Designing a minibinder against adenine phosphoribosyltransferase

The target is adenine phosphoribosyltransferase from Rothia.

Target sequence: MSVTEPAPMQQIVPDACTTIENYPHEGILFYDVTTLFANAEVFKQCIDELARRFEGTYDVVAGVEARGFLLASALAYATGKGIMTVRKAGKLPRETFREEYSLEYGTAAVEIHCNDFPTGTRVLLLDDILATGGTLVAAAKLVERAQLQVAGIGVLLELDGLGGRTALESYHVESLSAVTE

Starting binder sequence: GRNLRLTVYWGPDPSEAEVMDAVSQAKDWTKKELREFLNSMSKGKLTKKDKAILEKMSKYQLRKVIFEYILKIFQEGQDASISEVINEVKNQ

The predicted pose of the binder on its target:
Amino acid sequence: MSVTEPAPMQQIVPDACTTIENYPHEGILFYDVTTLFANAEVFKQCIDELARRFEGTYDVVAGVEARGFLLASALAYATGKGIMTVRKAGKLPRETFREEYSLEYGTAAVEIHCNDFPTGTRVLLLDDILATGGTLVAAAKLVERAQLQVAGIGVLLELDGLGGRTALESYHVESLSAVTE
Amino acid sequence: GRNLRLTVYWGPDPSEAEVMDAVSQAKDWTKKELREFLNSMSKGKLTKKDKAILEKMSKYQLRKVIFEYILKIFQEGQDASISEVINEVKNQ
């Protein structure tokens, strides 16, 4: 019996997610990352790999609402760092920096609190998925407007071909896996 | 015809930006394909009046109906009204 090497993150990440046909309605294929979060071994592997790739580069971990909070909390705990939350506009109770960005059919906005971190703090931004990159671009701009530094951007899954990596080309982006759409 | 499907990569409470990303997969669909998708997605609940309105819409407006309907479903649940969304988009 041959000993197999551990599967690479490229295979592990998408294999841990689940697809659901016609949810929430006919014609939609729903790709659910929450089964990855429920898998303790895979979740730990993902967090450990992000910790390894960005070791020594950041002071604070930022999570993008809502699934990025799960990643940021786990990484921050594992590395002894604080957490920044990037939320949809209107949900934070104290003074905020706000970044509005255009969508084809409307606008969206995200916010962070002012003054929670000293000038020059190095922020690692996390989210589960990189698609077009719009939300992560906005989050990176918020960090910079707060006079902080974007140390890097980490995601579990990148959807190659949707332009997200190009939109973030001025930053250090690490994707644990990538698939073509 | 081609498989009229949107693949969405998120958990059960997507942001407007995530819904927009999914709908962008349909940017090259024809008006006929967009209307077929809406009919399928609504599970045949489009009225004759709804269909007449959709026939007059641009591709941009049809994709906006898809976007708004998906977002409304996640905000309000399965009771979300496709007819309300169609009329809202028409009046823009």
């Amino acid at each position: 019996m041959s000993v197999t090497e551990p599967a690479p993150m490229q295979q592990i990440v998408p294999d841990a997610c689940t697809t659901i046909e016609n949810y929430p309605h006919e014609g939609i294929l729903f790709y659910d990352v929450t089964t990855l979060f429920a898998n303790a071994e895979v979740f730990k592997q993902c967090i450990d790999e992000l910790a390894r790739r960005f070791e020594g580069t950041y002071d604070v971990v930022a999570g993008v609402e809502a699934r990025g909070f799960l990643l940021a909390s786990a990484l921050a705990y594992a590395t002894g760092k604080g957490i920044m939350t990037v939320r949809k506009a209107g949900k934070l109770p104290r003074e905020t920096f706000r970044e509005e960005y255009s969508l084809e059919y409307g606008t969206a906005a995200v916010e962070i609190h002012c003054n929670d971190f000293p000038t020059g703090t190095r922020v690692l931004l996390l989210d589960d998925i990189l698609a077009t990159g719009g939300t992560l671009v906005a989050a990176a701009k918020l960090v910079e407007r707060a006079q902080l530094q974007v140390a890097g951007i980490g995601v579990l899954l990148e959807l190659d071909g949707l332009g997200g990596r190009t939109a973030l080309e001025s930053y250090h982006v690490e994707s644990l896996s990538a698939v073509t759409e | 015809g081609r498989n009229l499907r949107l693949t969405v990569y998120w958990g059960p409470d997507p942001s407007e930006a995530e819904v927009m990303d999914a709908v962008s997969q349909a940017k090259d669909w024809t008006k006929k394909e967009l209307r077929e998708f809406l009919n399928s997605m609504s599970k045949g609940k489009l009225t004759k009046k709804d269909k007449a309105i959709l026939e007059k819409m641009s591709k941009y407006q049809l994709r906006k109906v898809i976007f708004e309907y998906i977002l409304k479903i996640f905000q309000e649940g399965q009771d979300a009204s496709i007819s309300e969304v169609i009329n809202e988009v028409k009046n823009q």

However plausible they seem, all structures and binding effects here are computed, not measured.

Does S40->I render the binder less effective at binding the target? No, it is predicted to be more effective. The serine, in the binder's second helix, only grazes target E26. The larger isoleucine rests against that loop residue, probably by covering the nonpolar stretch of its side chain, and binder K43 now meets it too. This becomes the working design.

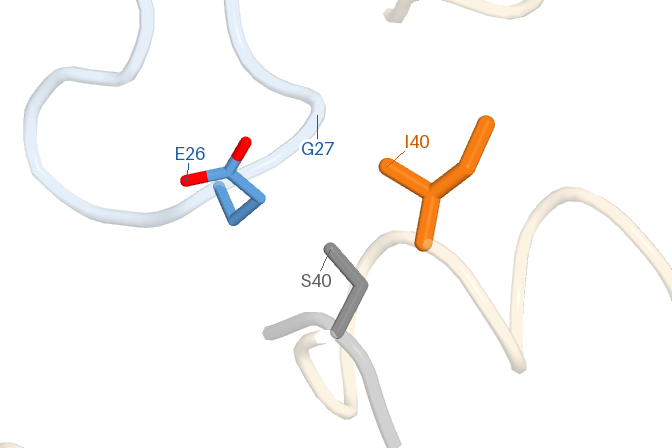
S40->I beside target E26 and G27, with the old side chain gray, the new one orange and target residues blue. Dashes in these pictures mark polar contacts in a single prediction; the text goes by what most predictions agree on, which may be fewer bonds.

Briefly, what does W10->G do to binding? It improves it, in the prediction. The tryptophan, in the loop after the binder's first strand, makes little contact with target F30 and R67 for all its bulk. Glycine forms backbone hydrogen bonds with target Y31 and V33, and its flexibility may let the strand pairing run further. The mutation is kept.

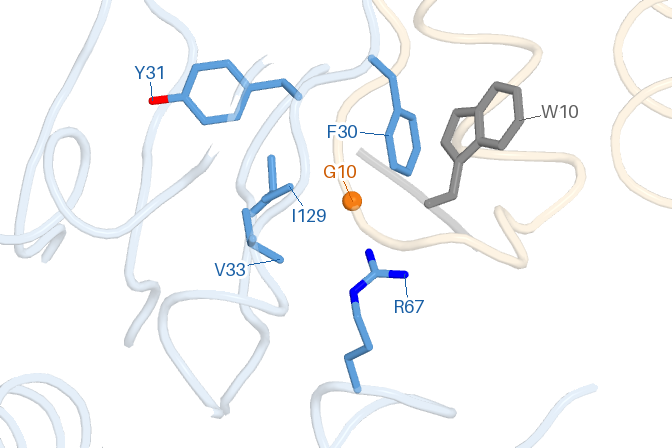
W10->G with target F30, Y31, V33, R67 and I129.

Does G11->I + I40->N make this a weaker binder? Yes, it is predicted to be far weaker. In the binder's loop, isoleucine presses on target T34 and R67, which glycine only brushes, while asparagine at 40 still lies against target E26. The loop may need its flexibility, or position 40 its hydrophobic character, but the two effects cannot be separated. Neither mutation is kept.

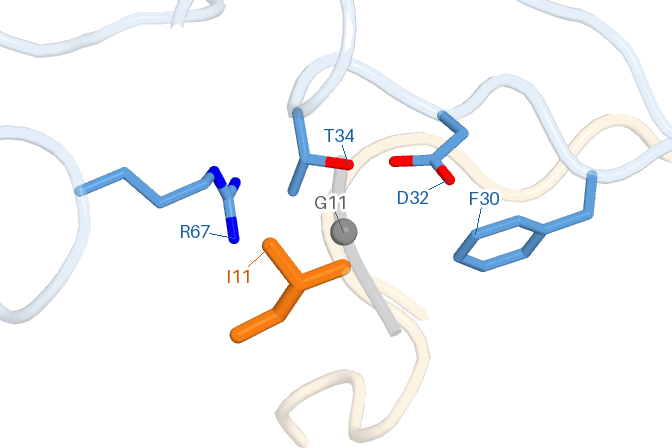
G11->I with target F30, D32, T34 and R67.

Can you say whether Y9->V + M20->E raises binding? It doesn't; predicted binding falls. From the binder's strand, tyrosine spans target Y31, I129, L157 and L159, whereas the short valine misses both leucines. In the first helix, glutamate retains methionine's contacts with target L103, E104 and Y105 and adds a hydrogen bond to the E104 backbone, though close to that residue's negative charge. The backbone bond from binder G10 to target V33 also disappears. Either mutation could be responsible, and the working design stands.

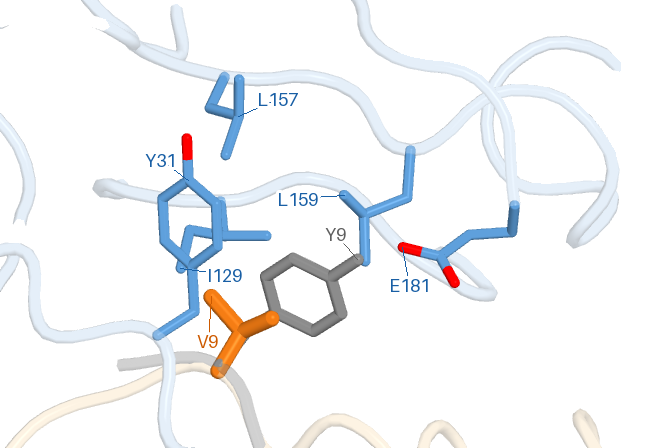
Y9->V with target Y31, I129, L157, L159 and E181.

Up, down or flat: where does binding go after Y9->F + S15->A? Down, by the prediction. Phenylalanine covers the same hydrophobic patch as tyrosine, and alanine, replacing a loop serine with no lasting target contact, just reaches target K88. The tyrosine hydroxyl may matter, since it bonds to target E181 in the starting model, but this pair does not isolate it. Both mutations are dropped.

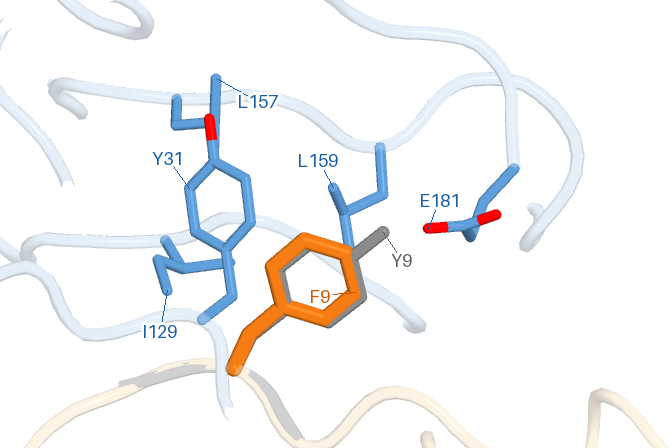
Y9->F with target Y31, I129, L157, L159 and E181.

Does L6->F leave the binder less effective? Yes, it is modelled as less effective. With either side chain, this strand position bonds through its backbone to target G27 and L29. Elsewhere, binder R5 gains contact with target G27, but binder M41 and K43 lose target I28 and E26, respectively, so the ring may disturb the surrounding packing. Leucine stays.

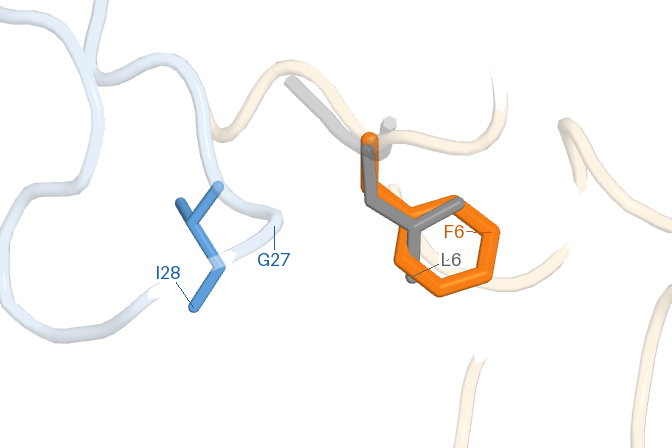
L6->F near target G27 and I28.

In brief, how does V23->A affect binding? It has essentially no predicted effect. The valine, in the first helix, merely skims target Y105, and alanine makes no lasting contact, so there is presumably little to lose. The working design keeps valine.

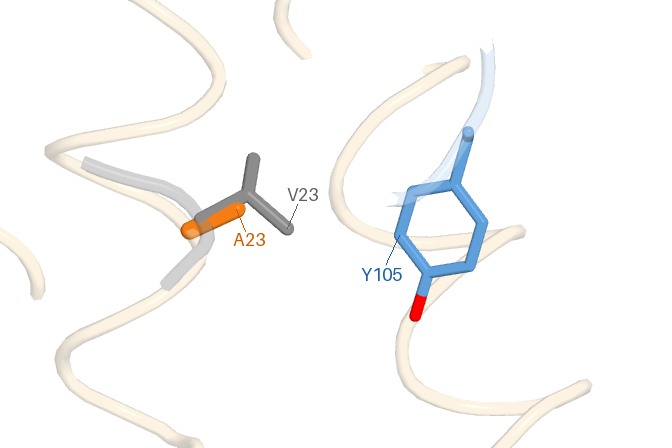
V23->A near target Y105.

Is the binder weaker with I70->Y? Yes, it is computed to be weaker. Both side chains reach from the fourth helix to target I28, but with tyrosine present, binder M41 loses that same residue and binder T7 loses target L29. The larger, more polar ring may fit this hydrophobic spot less well. Isoleucine is retained.

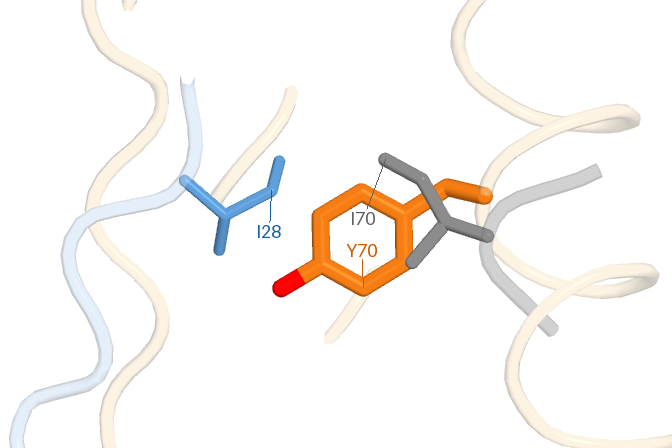
I70->Y beside target I28.

Would you say A17->E + D21->A raises binding? It does, in the prediction. Both positions are in the first helix. Alanine at 17 hardly reaches the target, whereas glutamate hydrogen bonds to the backbone of target T132, G133, G134 and T135, and to both threonine side chains. This is where a target helix begins, and the free backbone NH groups at such a site typically welcome a negative charge. Alanine at 21 gives up aspartate's hydrogen bond to target T132 and its close packing there and on A131. In effect the carboxylate moves to what looks like a better berth, though neither mutation is tested alone. Both enter the working design.

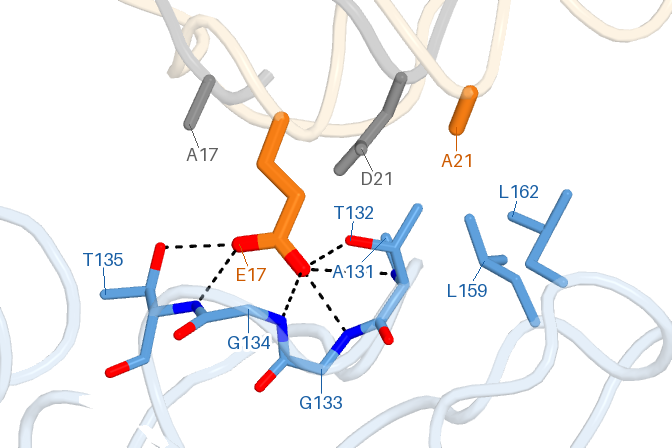
A17->E + D21->A with target A131 through T135, L159 and L162.

Is binding up, down or flat after Y69->H? About flat, as computed. Tyrosine in the fourth helix has only a glancing contact with target H25, and histidine has no steady one. Binder Q78 also loses its hydrogen bond to target H25, apparently at little cost. Tyrosine stays.

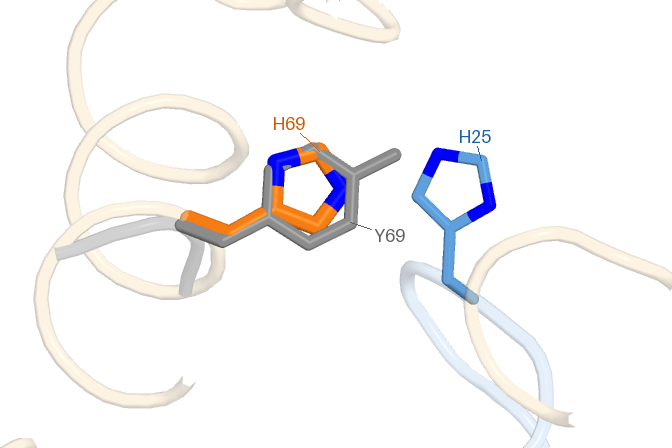
Y69->H near target H25.

Does G10->N render the binder less effective? Yes, far less, according to the prediction. Asparagine lies against target R67 and hydrogen bonds to it, and the backbone bond to target Y31 survives, but the one to V33 is lost. Glycine has now outperformed both tryptophan and asparagine, which suggests that the path of this loop's backbone matters more than added side-chain contacts. Glycine remains.

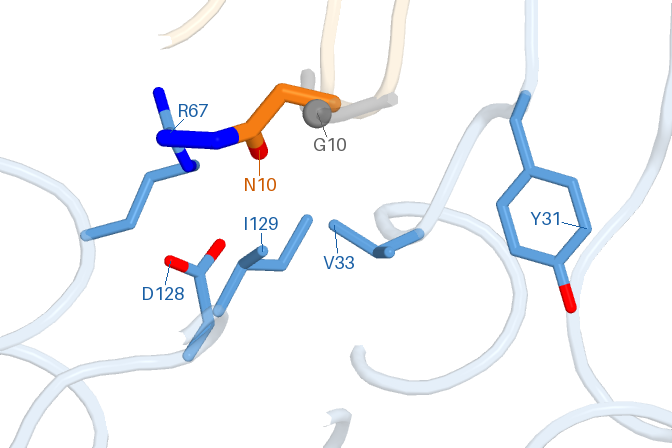
G10->N with target Y31, V33, R67, D128 and I129.

Briefly, what does L6->R do to binding? It impairs predicted binding severely. The strand's backbone bonds to target G27 and L29 persist, so the contacts do not explain the drop. Since phenylalanine also loses here, leucine may suit the binder's own fold, and it is kept.

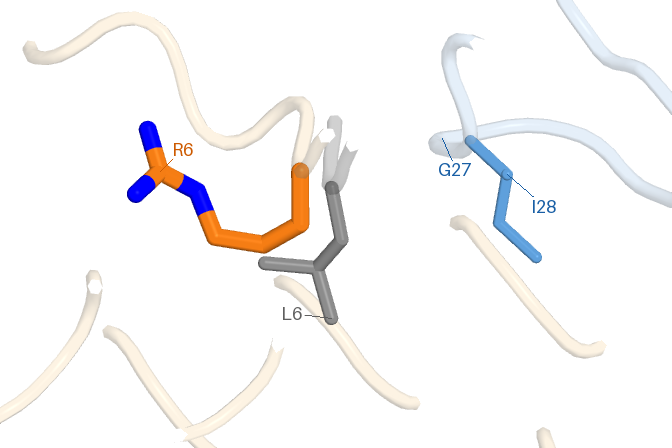
L6->R near target G27 and I28.

Does M20->E alone make this a weaker binder? No, it is predicted to be a stronger one. Glutamate keeps methionine's packing against target L103 and E104, loses that against Y105 in this model, and hydrogen bonds to the E104 backbone. Binder E17 also settles against target G133. The new bond plausibly outweighs repulsion from target E104. That bond also forms in the losing Y9->V + M20->E design, which points to valine as the trouble there, although positions 17 and 21 have changed since. E20 joins the working design.

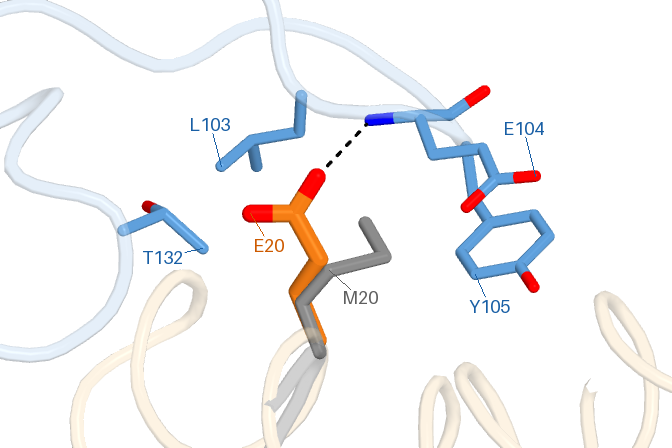
M20->E with target L103, E104, Y105 and T132.

Can you tell whether M41->K raises binding? It doesn't; it lowers modelled binding. Methionine, in the second helix, bonds through its backbone to target H25. Lysine instead leans on that histidine and bonds to the backbone of target E26. This exchange does not clearly account for the loss, though a charge may be unwelcome so near hydrophobic target I28. Methionine stays.

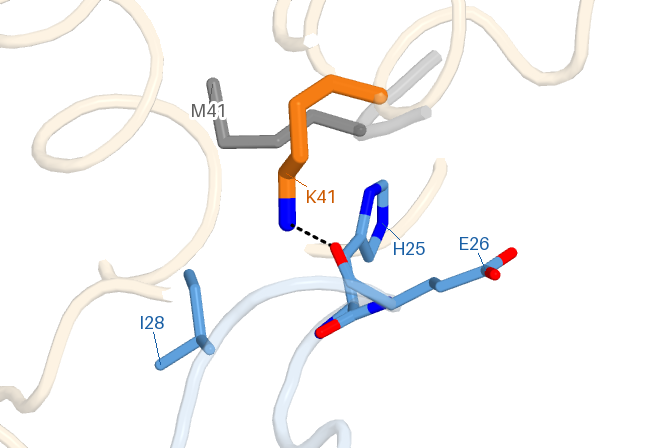
M41->K with target H25, E26 and I28.

Up, down or flat: what of binding after Q78->N? Roughly flat, in the prediction. This loop position is on the fringe of target H25 with either amide, so shortening the side chain seems to change little. The working design is unaltered.

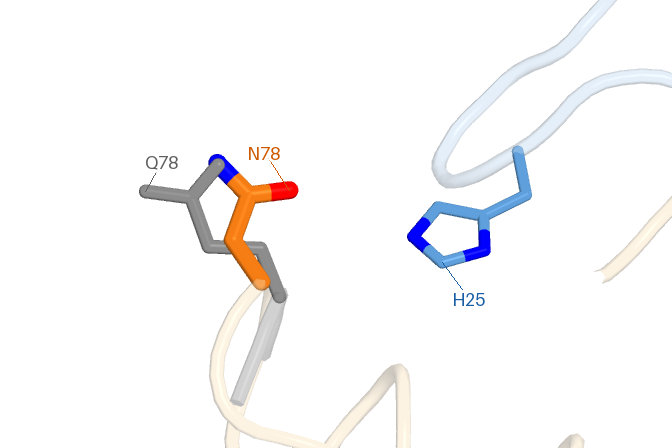
Q78->N near target H25.

Does I73->G make the binder less effective? No, it is predicted to be more effective. Isoleucine in the fourth helix sits against target P24 and H25, which glycine scarcely reaches. Elsewhere, binder P12, F37 and M41 gain packing against target T34, I28 and H25, respectively, while M41 loses its backbone bond and binder E17 loses packing against target A131 and G133. Removing bulk may let the binder seat itself differently, though the contacts give no firm explanation. The mutation is kept.

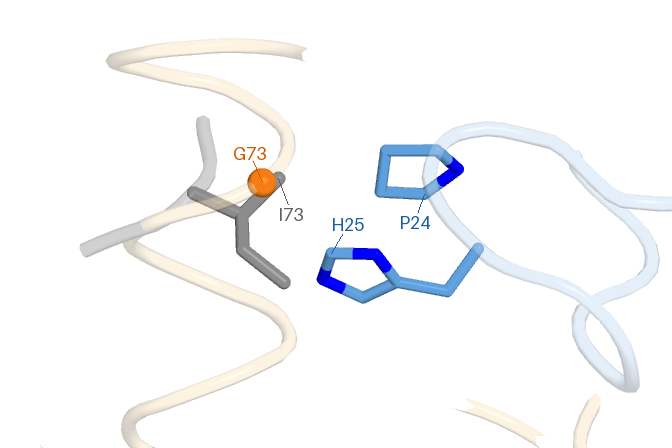
I73->G beside target P24 and H25.

The best design overall therefore carries W10->G + A17->E + M20->E + D21->A + S40->I + I73->G, and it is predicted to bind far better than the start.

Its sequence: GRNLRLTVYGGPDPSEEEVEAAVSQAKDWTKKELREFLNIMSKGKLTKKDKAILEKMSKYQLRKVIFEYILKGFQEGQDASISEVINEVKNQ

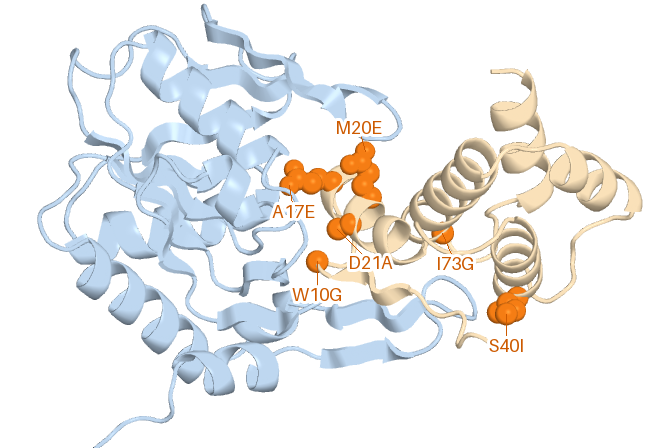
The final complex, with the target pale blue, the binder pale orange and side chains that differ from the start as orange spheres.

What, then, does this target want from a binder? The predictions favor a strand whose backbone pairs with the target's, from binder L6 through V8 to G10, along target G27, L29, Y31 and V33. They prefer leucine at 6, glycine at 10, and tyrosine at 9, which is long enough to cover target L157 and L159 and can bond to E181. In the first helix they favor glutamate at 17, accompanied by alanine at 21, to engage target T132 through T135, and glutamate at 20 to reach the backbone of target E104.

Around these hydrogen bonds, the predictions favor hydrophobic packing on the target stretch from Y23 to I28, supplied by binder F37, I40, M41, I70 and F74, with glycine leaving room at 73. Binder Y60, R63, K64 and F67 surround target Y105, although no mutation tests them. Binder positions 23, 69 and 78 tolerate the substitutions tried.

The predictions argue against phenylalanine or arginine at binder position 6, tryptophan or asparagine at 10, lysine at 41 and tyrosine at 70. Valine or phenylalanine at 9, isoleucine at 11, alanine at 15 and asparagine at 40 are suspect too, though each appears only alongside another mutation.